# Mutating a nanobody against a DUF5615 domain-containing protein

The starting design is a 126-residue nanobody that sets all three of its binding loops, the CDRs, against a bacterial DUF5615 domain-containing protein. All the structures and binding outcomes here come from computation rather than experiment.

Target sequence: MKFLVDENVRKEVIEFLESSGYEVLLVPPGAEDEEIAQIAKETKSIILTHDQHFANILAYPPQEFSGIIRIKIHPPKAEDITAALHNLLNKLSYEEINKRLIVLEKDGFRIR

Starting nanobody: QVQLQESGGGLVQAGGSLRLSCAASERTFSSPANGWFRQGPGKEREFAAAINAGWGLEYYADSVKGRFTISRDNDKNTVYLQMNSLKPDDTAVYYCAAARYMTLNRARSSSAWAYWGQGTQVTVSS

Predicted structure:
């Protein structure tokens, strides 16, 4: 399972994913949403982002992607995000994430 | 297509210093990290240094640690390699490297990088 992250995802979250055996792809700081989307399609990676633009299903239809996880945790503490990701990844397989929009919250997640 | 261009190579005496520069052909090109690799006579290309664009974390091969410093000037979109206390074993063609995306924990591998410069020769005489 591969994740694609932008500069707004904290390094502690990246370290958690890597220590859990997942590949994490970085994009340049300030990369445009269209470029991130293209890289995600090319690499078949799950977009992990705080950016609500990727939750717009008209702009980014989930069926065109390998999964979109939008982080909706406020304040965005790394330990809360890591705990929520750990729970999501224990409950969902790649097949259940693929082509889906998932909203990650402090106390769980919603599949859209 | 992005092209990288190294400059600053040359001949220097042992103990001397050189500063290499790497510029991208497109001013808007950006990479999640930048790297320097080198290839000595009869050797395979090996990792020298890398810098992460987001956090500014620096990575060095053991052979250059403490002598080389990688840095980045975001305004000029230029990456530098300051090489101090140079040794004859540092003689190599130095290549800068970049990518549109990359796995940070693979930065030491040449396969992690997509764009390469043509190289600049550094020769350290005894």
């Amino acid at each position: 399972m591969k994740f694609l992250v932008d500069e707004n995802v904290r390094k502690e979250v990246i370290e958690f994913l890597e220590s859990s055996g997942y590949e994490v792809l970085l994009v340049p700081p300030g990369a445009e949403d269209e470029e991130i989307a293209q890289i995600a399609k090319e690499t078949k990676s799950i977009i992990l982002t705080h950016d609500q633009h990727f939750a717009n299903i008209l702009a980014y239809p989930p069926q065109e992607f390998s999964g979109i996880i939008r982080i909706k945790i406020h304040p965005p503490k790394a330990e809360d995000i890591t705990a929520a990701l750990h729970n999501l990844l224990n409950k969902l397989s790649y097949e259940e994430i693929n082509k889906r929009l998932i909203v990650l919250e402090k106390d769980g997640f919603r599949i859209r | 297509q992005v092209q990288l261009q190294e400059s600053g190579g040359g001949l220097v005496q042992a103990g001397g210093s050189l500063r290499l520069s790497c510029a991208a052909s497109e001013r808007t090109f950006s990479s999640p990290a930048n790297g320097w690799f080198r290839q000595g006579p009869g050797k395979e290309r090996e990792f020298a240094a890398a810098i992460n664009a987001g956090w500014g974390l620096e990575y060095y091969a053991d052979s250059v640690k403490g002598r080389f410093t990688i840095s980045r000037d975001n305004d000029k979109n230029t990456v530098y390699l300051q090489m101090n206390s140079l040794k004859p074993d540092d003689t190599a063609v130095y290549y800068c490297a970049a990518a549109r995306y990359m796995t940070l924990n693979r930065a030491r591998s040449s396969s992690a990088w997509a764009y390469w410069g043509q190289g600049t020769q550094v020769t350290v005489s005894s």

Residues are numbered sequentially along each chain, not by an antibody scheme. CDR3 lies along a target strand, where its Met102 forms a backbone-to-backbone hydrogen bond with target Leu26, its Thr103 hydrogen-bonds to target Glu23, and its Leu104 rests on target Leu26. The same loop reaches the neighbouring helices: Arg100 forms a salt bridge with target Glu42, Tyr101 lies against target Ile39 and Thr43, and Asn105 meets target Glu18.

In CDR1, Ser30 and Pro32 sit against target Pro28. In CDR2, Ala53 touches target Pro29, while Trp55 covers target Lys11 and Ile14. Each candidate carries mutations in the parent, meaning the best nanobody so far.

1. A quick check on A53Y, M102D and L104Q: gain, loss or wash? Prediction: a large loss, so the parent stays. The candidate has no reliable pose on the target. In the parent, Ala53 touches target Pro29, and Met102 and Leu104 both meet target Leu26. Charged and polar side chains may be poor neighbours for that leucine, and tyrosine may crowd the proline, but these effects cannot be separated.

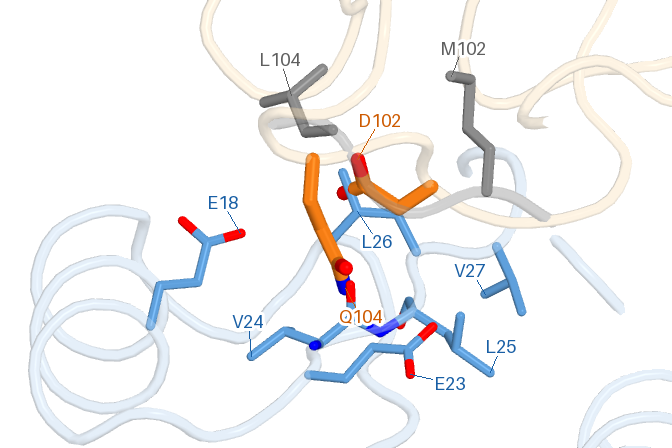
L104Q and M102D overlaid on the parent's pose near target Glu18 and Glu23 to Val27, with old side chains gray, new ones orange and target residues blue. These views use one predicted model apiece and draw its polar contacts as dashes; the text counts only contacts that most of the models share.

2. True or false: the candidate with S30Y, G54S and L104H binds less tightly than the parent. Prediction: true, far less tightly, and it is dropped. No dependable binding arrangement emerges. The parent's Ser30 and Gly54 are small residues beside target Pro28 and Pro29, where room may be limited. Histidine at 104 may also suit target Leu26 less well than a nonpolar leucine does.

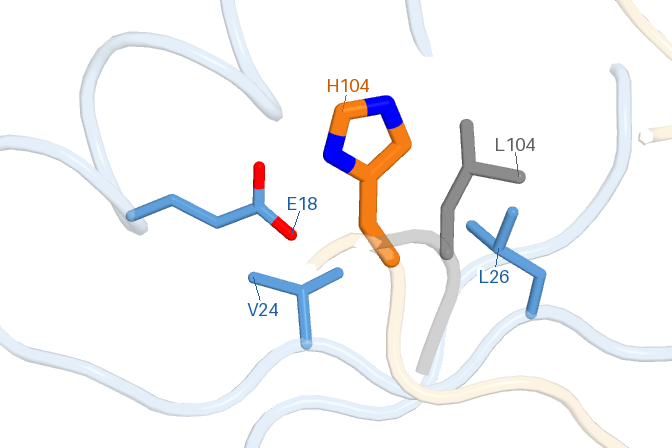
L104H beside target Glu18, Val24 and Leu26.

3. If the parent acquires N52D, which way does binding move? Prediction: upward, and this candidate becomes the parent. Asn52 in CDR2 only grazes target Leu26, and Asp52 makes no consistent target contact. The mutation adds a negative charge with little change in shape, but the contacts do not explain the gain.

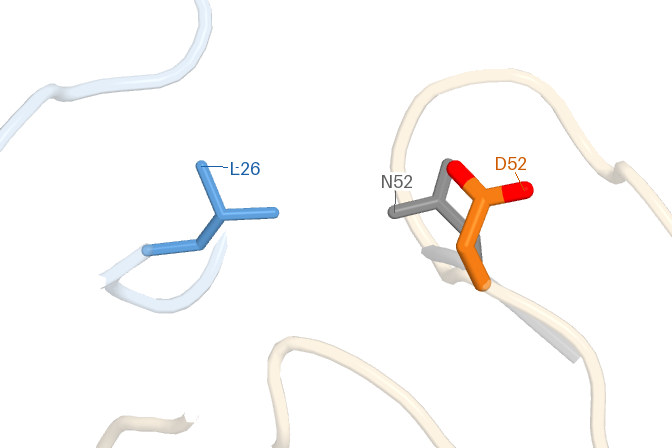
N52D with target Leu26.

4. Put plainly, does A53L help or harm binding? Prediction: neither, really, so the parent keeps Ala53. Leucine rests on target Pro29 just as alanine does. There seems to be room for the larger side chain, though it finds no new partner.

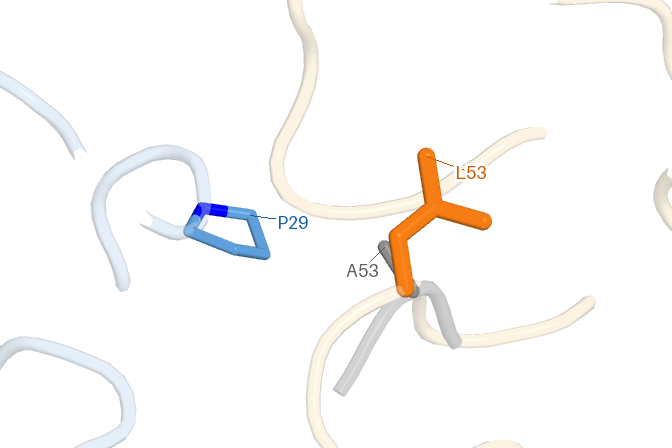
A53L beside target Pro29.

5. How do S30D, W55F and Y101I change affinity? Prediction: they lower it sharply, and none is kept. The candidate cannot be placed with confidence. Each loop has a contact residue altered: Ser30 at target Pro28, Trp55 at target Lys11 and Ile14, and Tyr101 at target Leu25, Ile39 and Thr43. The added charge or either smaller side chain could be responsible.

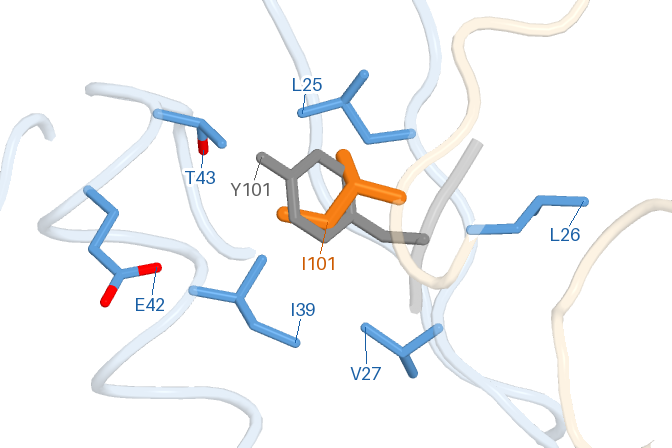
Y101I among target Leu25, Ile39, Glu42 and Thr43.

6. Is Y101L alone a gain, a loss or a wash? Prediction: a large loss, so Tyr101 stays. The parent's tyrosine spans Leu25 on the target's strand and Ile39 and Thr43 on its helix, while the leucine version finds no convincing pose. Being hydrophobic is apparently not enough here, and the broad ring or its hydroxyl may matter.

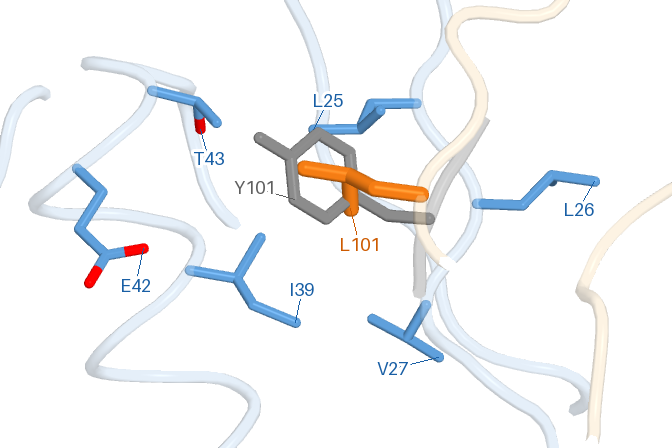
Y101L among target Leu25, Ile39, Glu42 and Thr43.

7. True or false: Y101A weakens binding. Prediction: true, by a wide margin, and the parent is unchanged. Alanine leaves only a methyl group where tyrosine meets target Leu25, Ile39 and Thr43, and the nanobody's placement becomes uncertain. The likely cost is the packing that links it to both strand and helix.

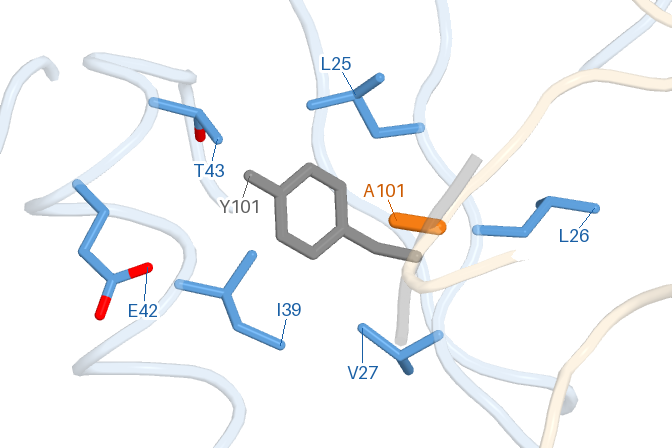
Y101A overlaid on the parent's pose near target Leu25, Ile39 and Thr43.

8. Suppose the parent takes A53L and G54A together: where does binding go? Prediction: upward, and both mutations carry forward. Leu53 keeps the contact with target Pro29. Gly54 only brushes that proline, whereas Ala54 also lightly touches target Glu7 and Leu26. Since A53L alone is neutral in the same parent, G54A appears to make the difference, by itself or together with Leu53. Its methyl group may fill a little space or stiffen the loop.

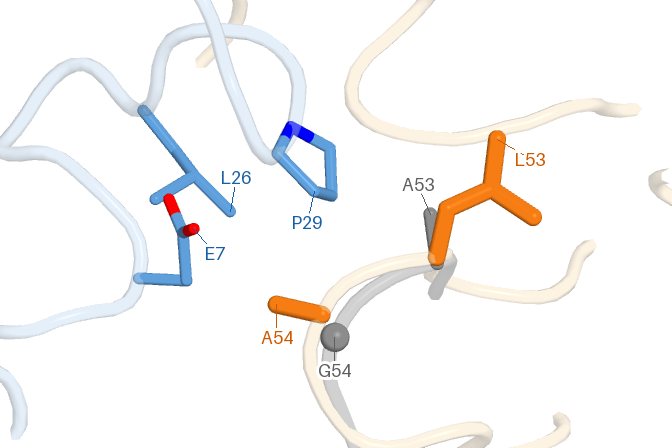
A53L and G54A with target Glu7, Leu26 and Pro29.

9. Does M102L help or harm? Prediction: it helps, giving a new parent. Leu102 keeps the backbone hydrogen bond to target Leu26, while contacts around it shift. Binder Leu104 gains a backbone-to-backbone bond with target Val24, and binder Ala54 and Thr103 settle against target Glu7 and Glu23, respectively. In exchange, Thr103 loses hydrogen bonds to target Glu23 and Val24, and binder Asn105 loses its bond to target Glu18. Leucine may let CDR3 pair more neatly with the target strand.

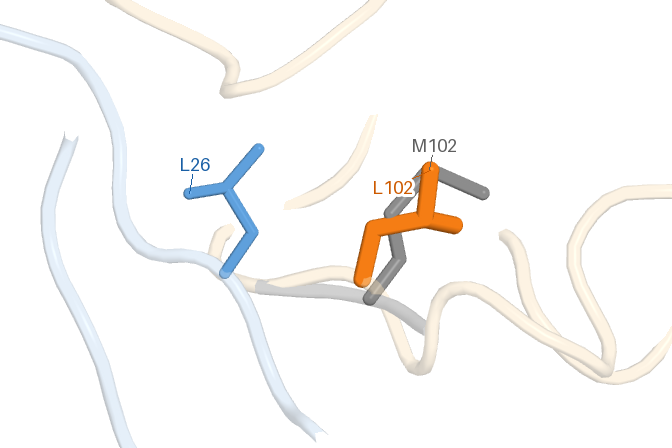
M102L beside target Leu26.

10. What do F29S, L57M and R106K do to affinity? Prediction: they raise it, and all three join the parent. Arg106 hardly reaches target Glu23, but Lys106 forms a salt bridge with it. Binder position 29 still has no steady contact, position 57 still only skims target Lys11, and binder Ala54 now rests on target Leu26. The charge pair is a plausible explanation, although it is not tested alone.

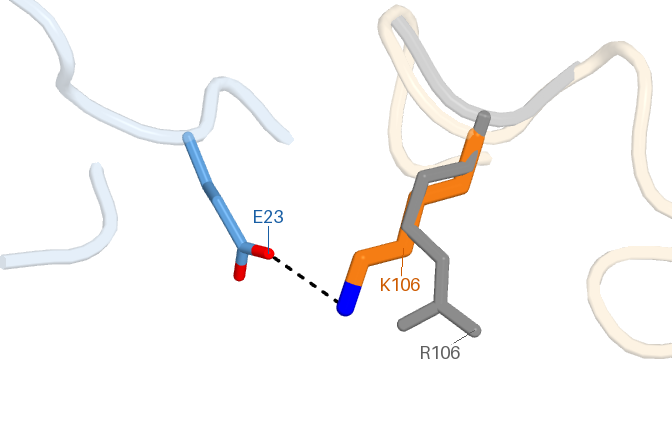
R106K beside target Glu23.

11. Gain, loss or wash for M57W with L102V? Prediction: a loss, so neither is kept. Trp57 lies against target Lys11 and Glu15, and Val102 keeps the backbone bond to target Leu26. However, binder Trp55 loses its packing against target Lys11, as does binder Leu104 against target Val24. The new tryptophan may compete for the lysine, or valine, which branches close to the backbone, may shift CDR3. A new contact can come at the expense of existing ones.

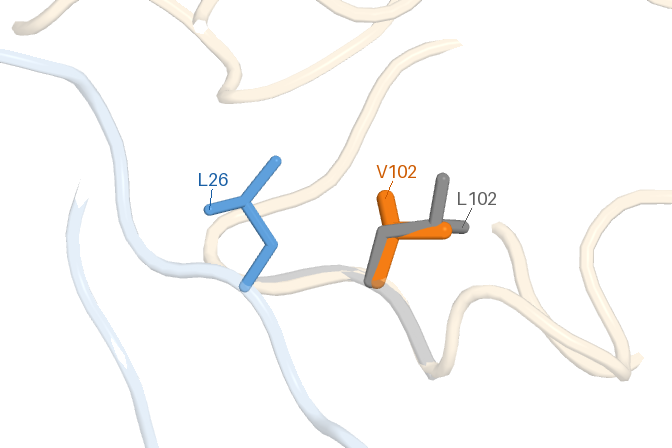
L102V beside target Leu26.

12. True or false: S31D, R100H and L102V together loosen binding. Prediction: true, greatly, and the parent stands. This candidate has no trustworthy pose. The parent's Arg100 forms salt bridges with target Glu35 and Glu42, which a shorter, mostly neutral histidine is unlikely to reproduce. Still, Asp31 brings a charge near target Pro28 and Pro29, and Val102 alters the residue paired with target Leu26, so the cause remains open.

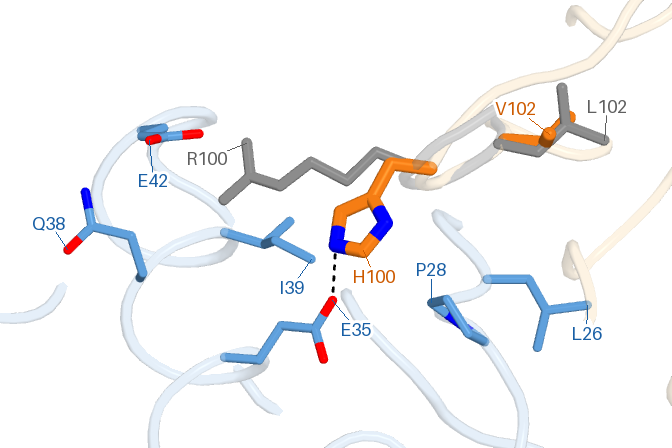
R100H and L102V with target Leu26, Glu35, Ile39 and Glu42.

13. If the parent picks up S31F, which way does binding move? Prediction: steeply downward, so Ser31 stays. The serine makes only glancing contact with target Pro28 and Pro29, yet with phenylalanine no clear binding mode appears. A bulky ring may crowd these prolines or distort CDR1. Light contact does not guarantee spare room.

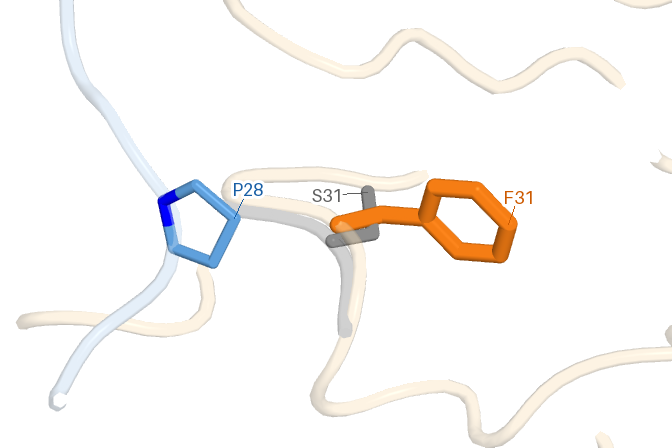
S31F beside target Pro28.

14. In plain terms, does P32Y help or harm? Prediction: it harms binding badly and is discarded. The parent's Pro32 nestles against target Leu26, Val27 and Pro28, while the tyrosine version cannot be positioned reliably. The large ring probably does not fit so close to the target.

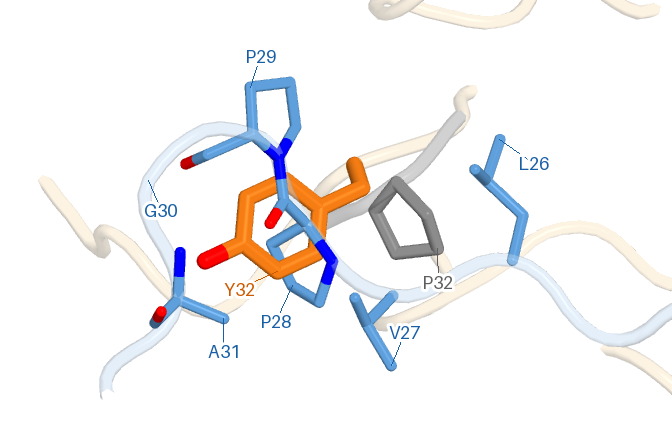
P32Y overlaid on the parent's pose beside target Leu26 to Ala31.

15. How does affinity respond to W55H, L102Q and T103M? Prediction: it falls a long way, and the parent remains. The candidate's pose is unresolved. In the parent, Trp55 hydrogen-bonds to the backbone of target Val9 and covers target Lys11, Ile14 and Leu26, while Leu102 and Thr103 line the target strand. Histidine offers less nonpolar surface, and the CDR3 mutations may disturb the strand pairing, but none can be singled out.

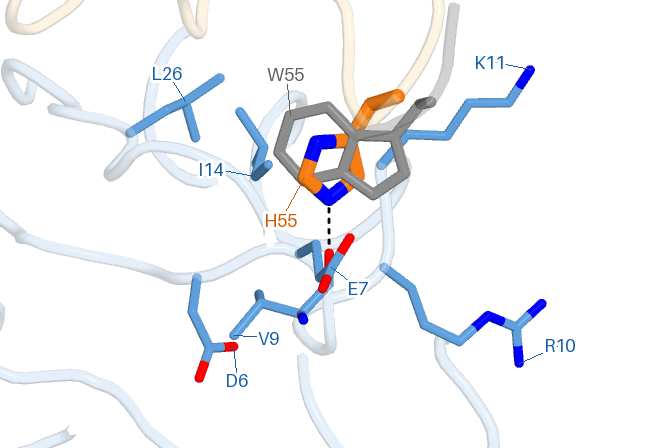
W55H among target Val9, Lys11, Ile14 and Leu26.

16. A quick check on Y101M: gain, loss or wash? Prediction: a large loss, and the tyrosine is retained. Methionine is long and flexible, yet it yields no credible pose. As with leucine and alanine, the result suggests that the surface formed by target Leu25, Ile39 and Thr43 prefers tyrosine's size and flat shape.

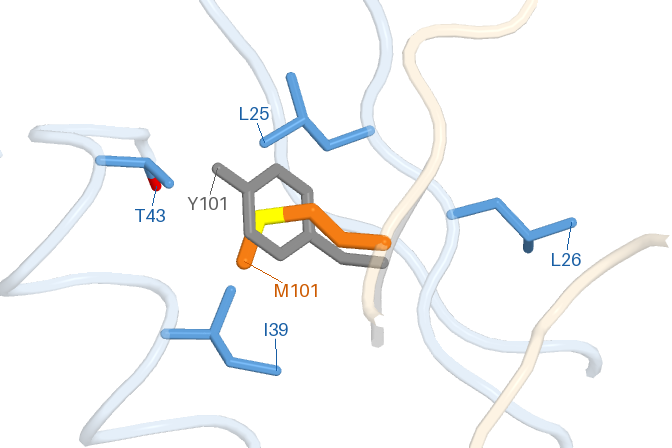
Y101M with target Leu25, Leu26, Ile39 and Thr43.

17. True or false: the candidate with P32A, W55Y and L104I binds less tightly than the parent. Prediction: false, it binds more tightly, and all three are kept. Tyr55 preserves tryptophan's contacts, adds a hydrogen bond to the backbone of target Asp6 and leans on target Glu7. Ile104 keeps leucine's contacts and also reaches target Glu18. Ala32 stays against target Val27 and Pro28 but gives up target Leu26. Binder Ala54 also leaves that leucine as binder Asp52 comes to rest on it, and binder Asn105 loses a backbone hydrogen bond to target Glu18. Tyrosine's hydroxyl plausibly suits the backbone of the target loop, though the credit belongs to the set.

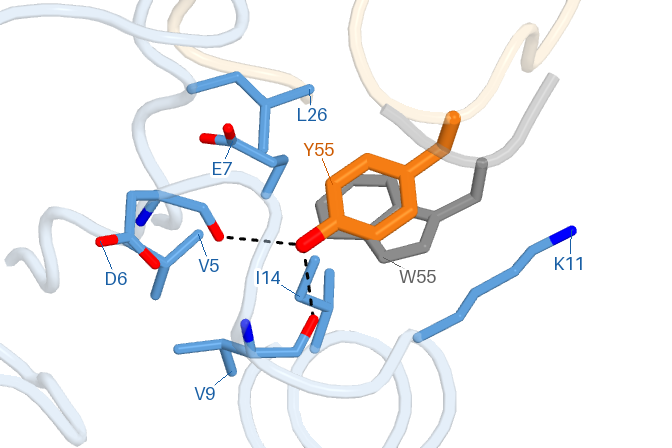
W55Y among target Asp6, Glu7, Val9, Lys11, Ile14 and Leu26.

Candidate 17 is the best design overall, with a confidently modelled interface and far better predicted binding than the start. It carries F29S, P32A, N52D, A53L, G54A, W55Y, L57M, M102L, L104I and R106K.

Final nanobody: QVQLQESGGGLVQAGGSLRLSCAASERTSSSAANGWFRQGPGKEREFAAAIDLAYGMEYYADSVKGRFTISRDNDKNTVYLQMNSLKPDDTAVYYCAAARYLTINKARSSSAWAYWGQGTQVTVSS

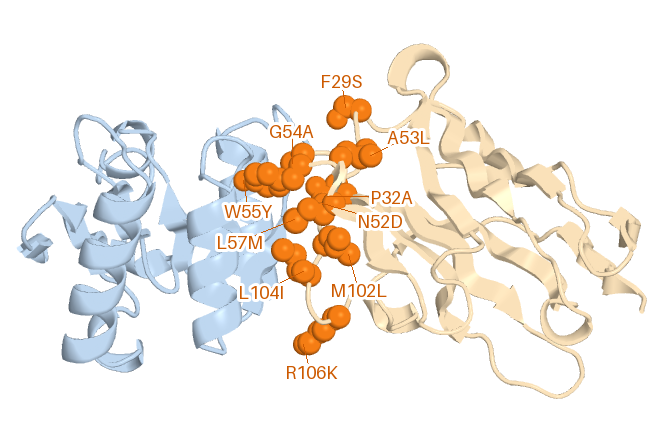
The whole final complex, with the target pale blue, the nanobody pale orange and side chains that differ from the start as orange spheres.

For this target, the predictions favor a CDR3 that pairs backbone to backbone with target Val24 and Leu26, using nonpolar side chains: leucine at 102, and isoleucine or leucine at 104. Binder Tyr101, lying across target Leu25, Ile39 and Thr43, has the clearest support, since every replacement tried is predicted to bind far worse. Positive charges flank this stretch, with Arg100 facing target Glu42 and Lys106 facing target Glu23, though neither is tested alone.

In CDR2, the favored pattern is aspartate at 52, leucine and alanine at 53 and 54, and an aromatic hydrogen-bond donor at 55, where tyrosine covers target Lys11 and Ile14 while reaching the backbone of target Asp6 and Val9. CDR1 fares best with small residues beside target Pro28. The predictions argue against bulky rings at binder positions 31 and 32 and against aliphatic replacements for Tyr101. More tentatively, because the evidence comes from combined mutations, they also argue against polar or charged side chains at 102 and 104.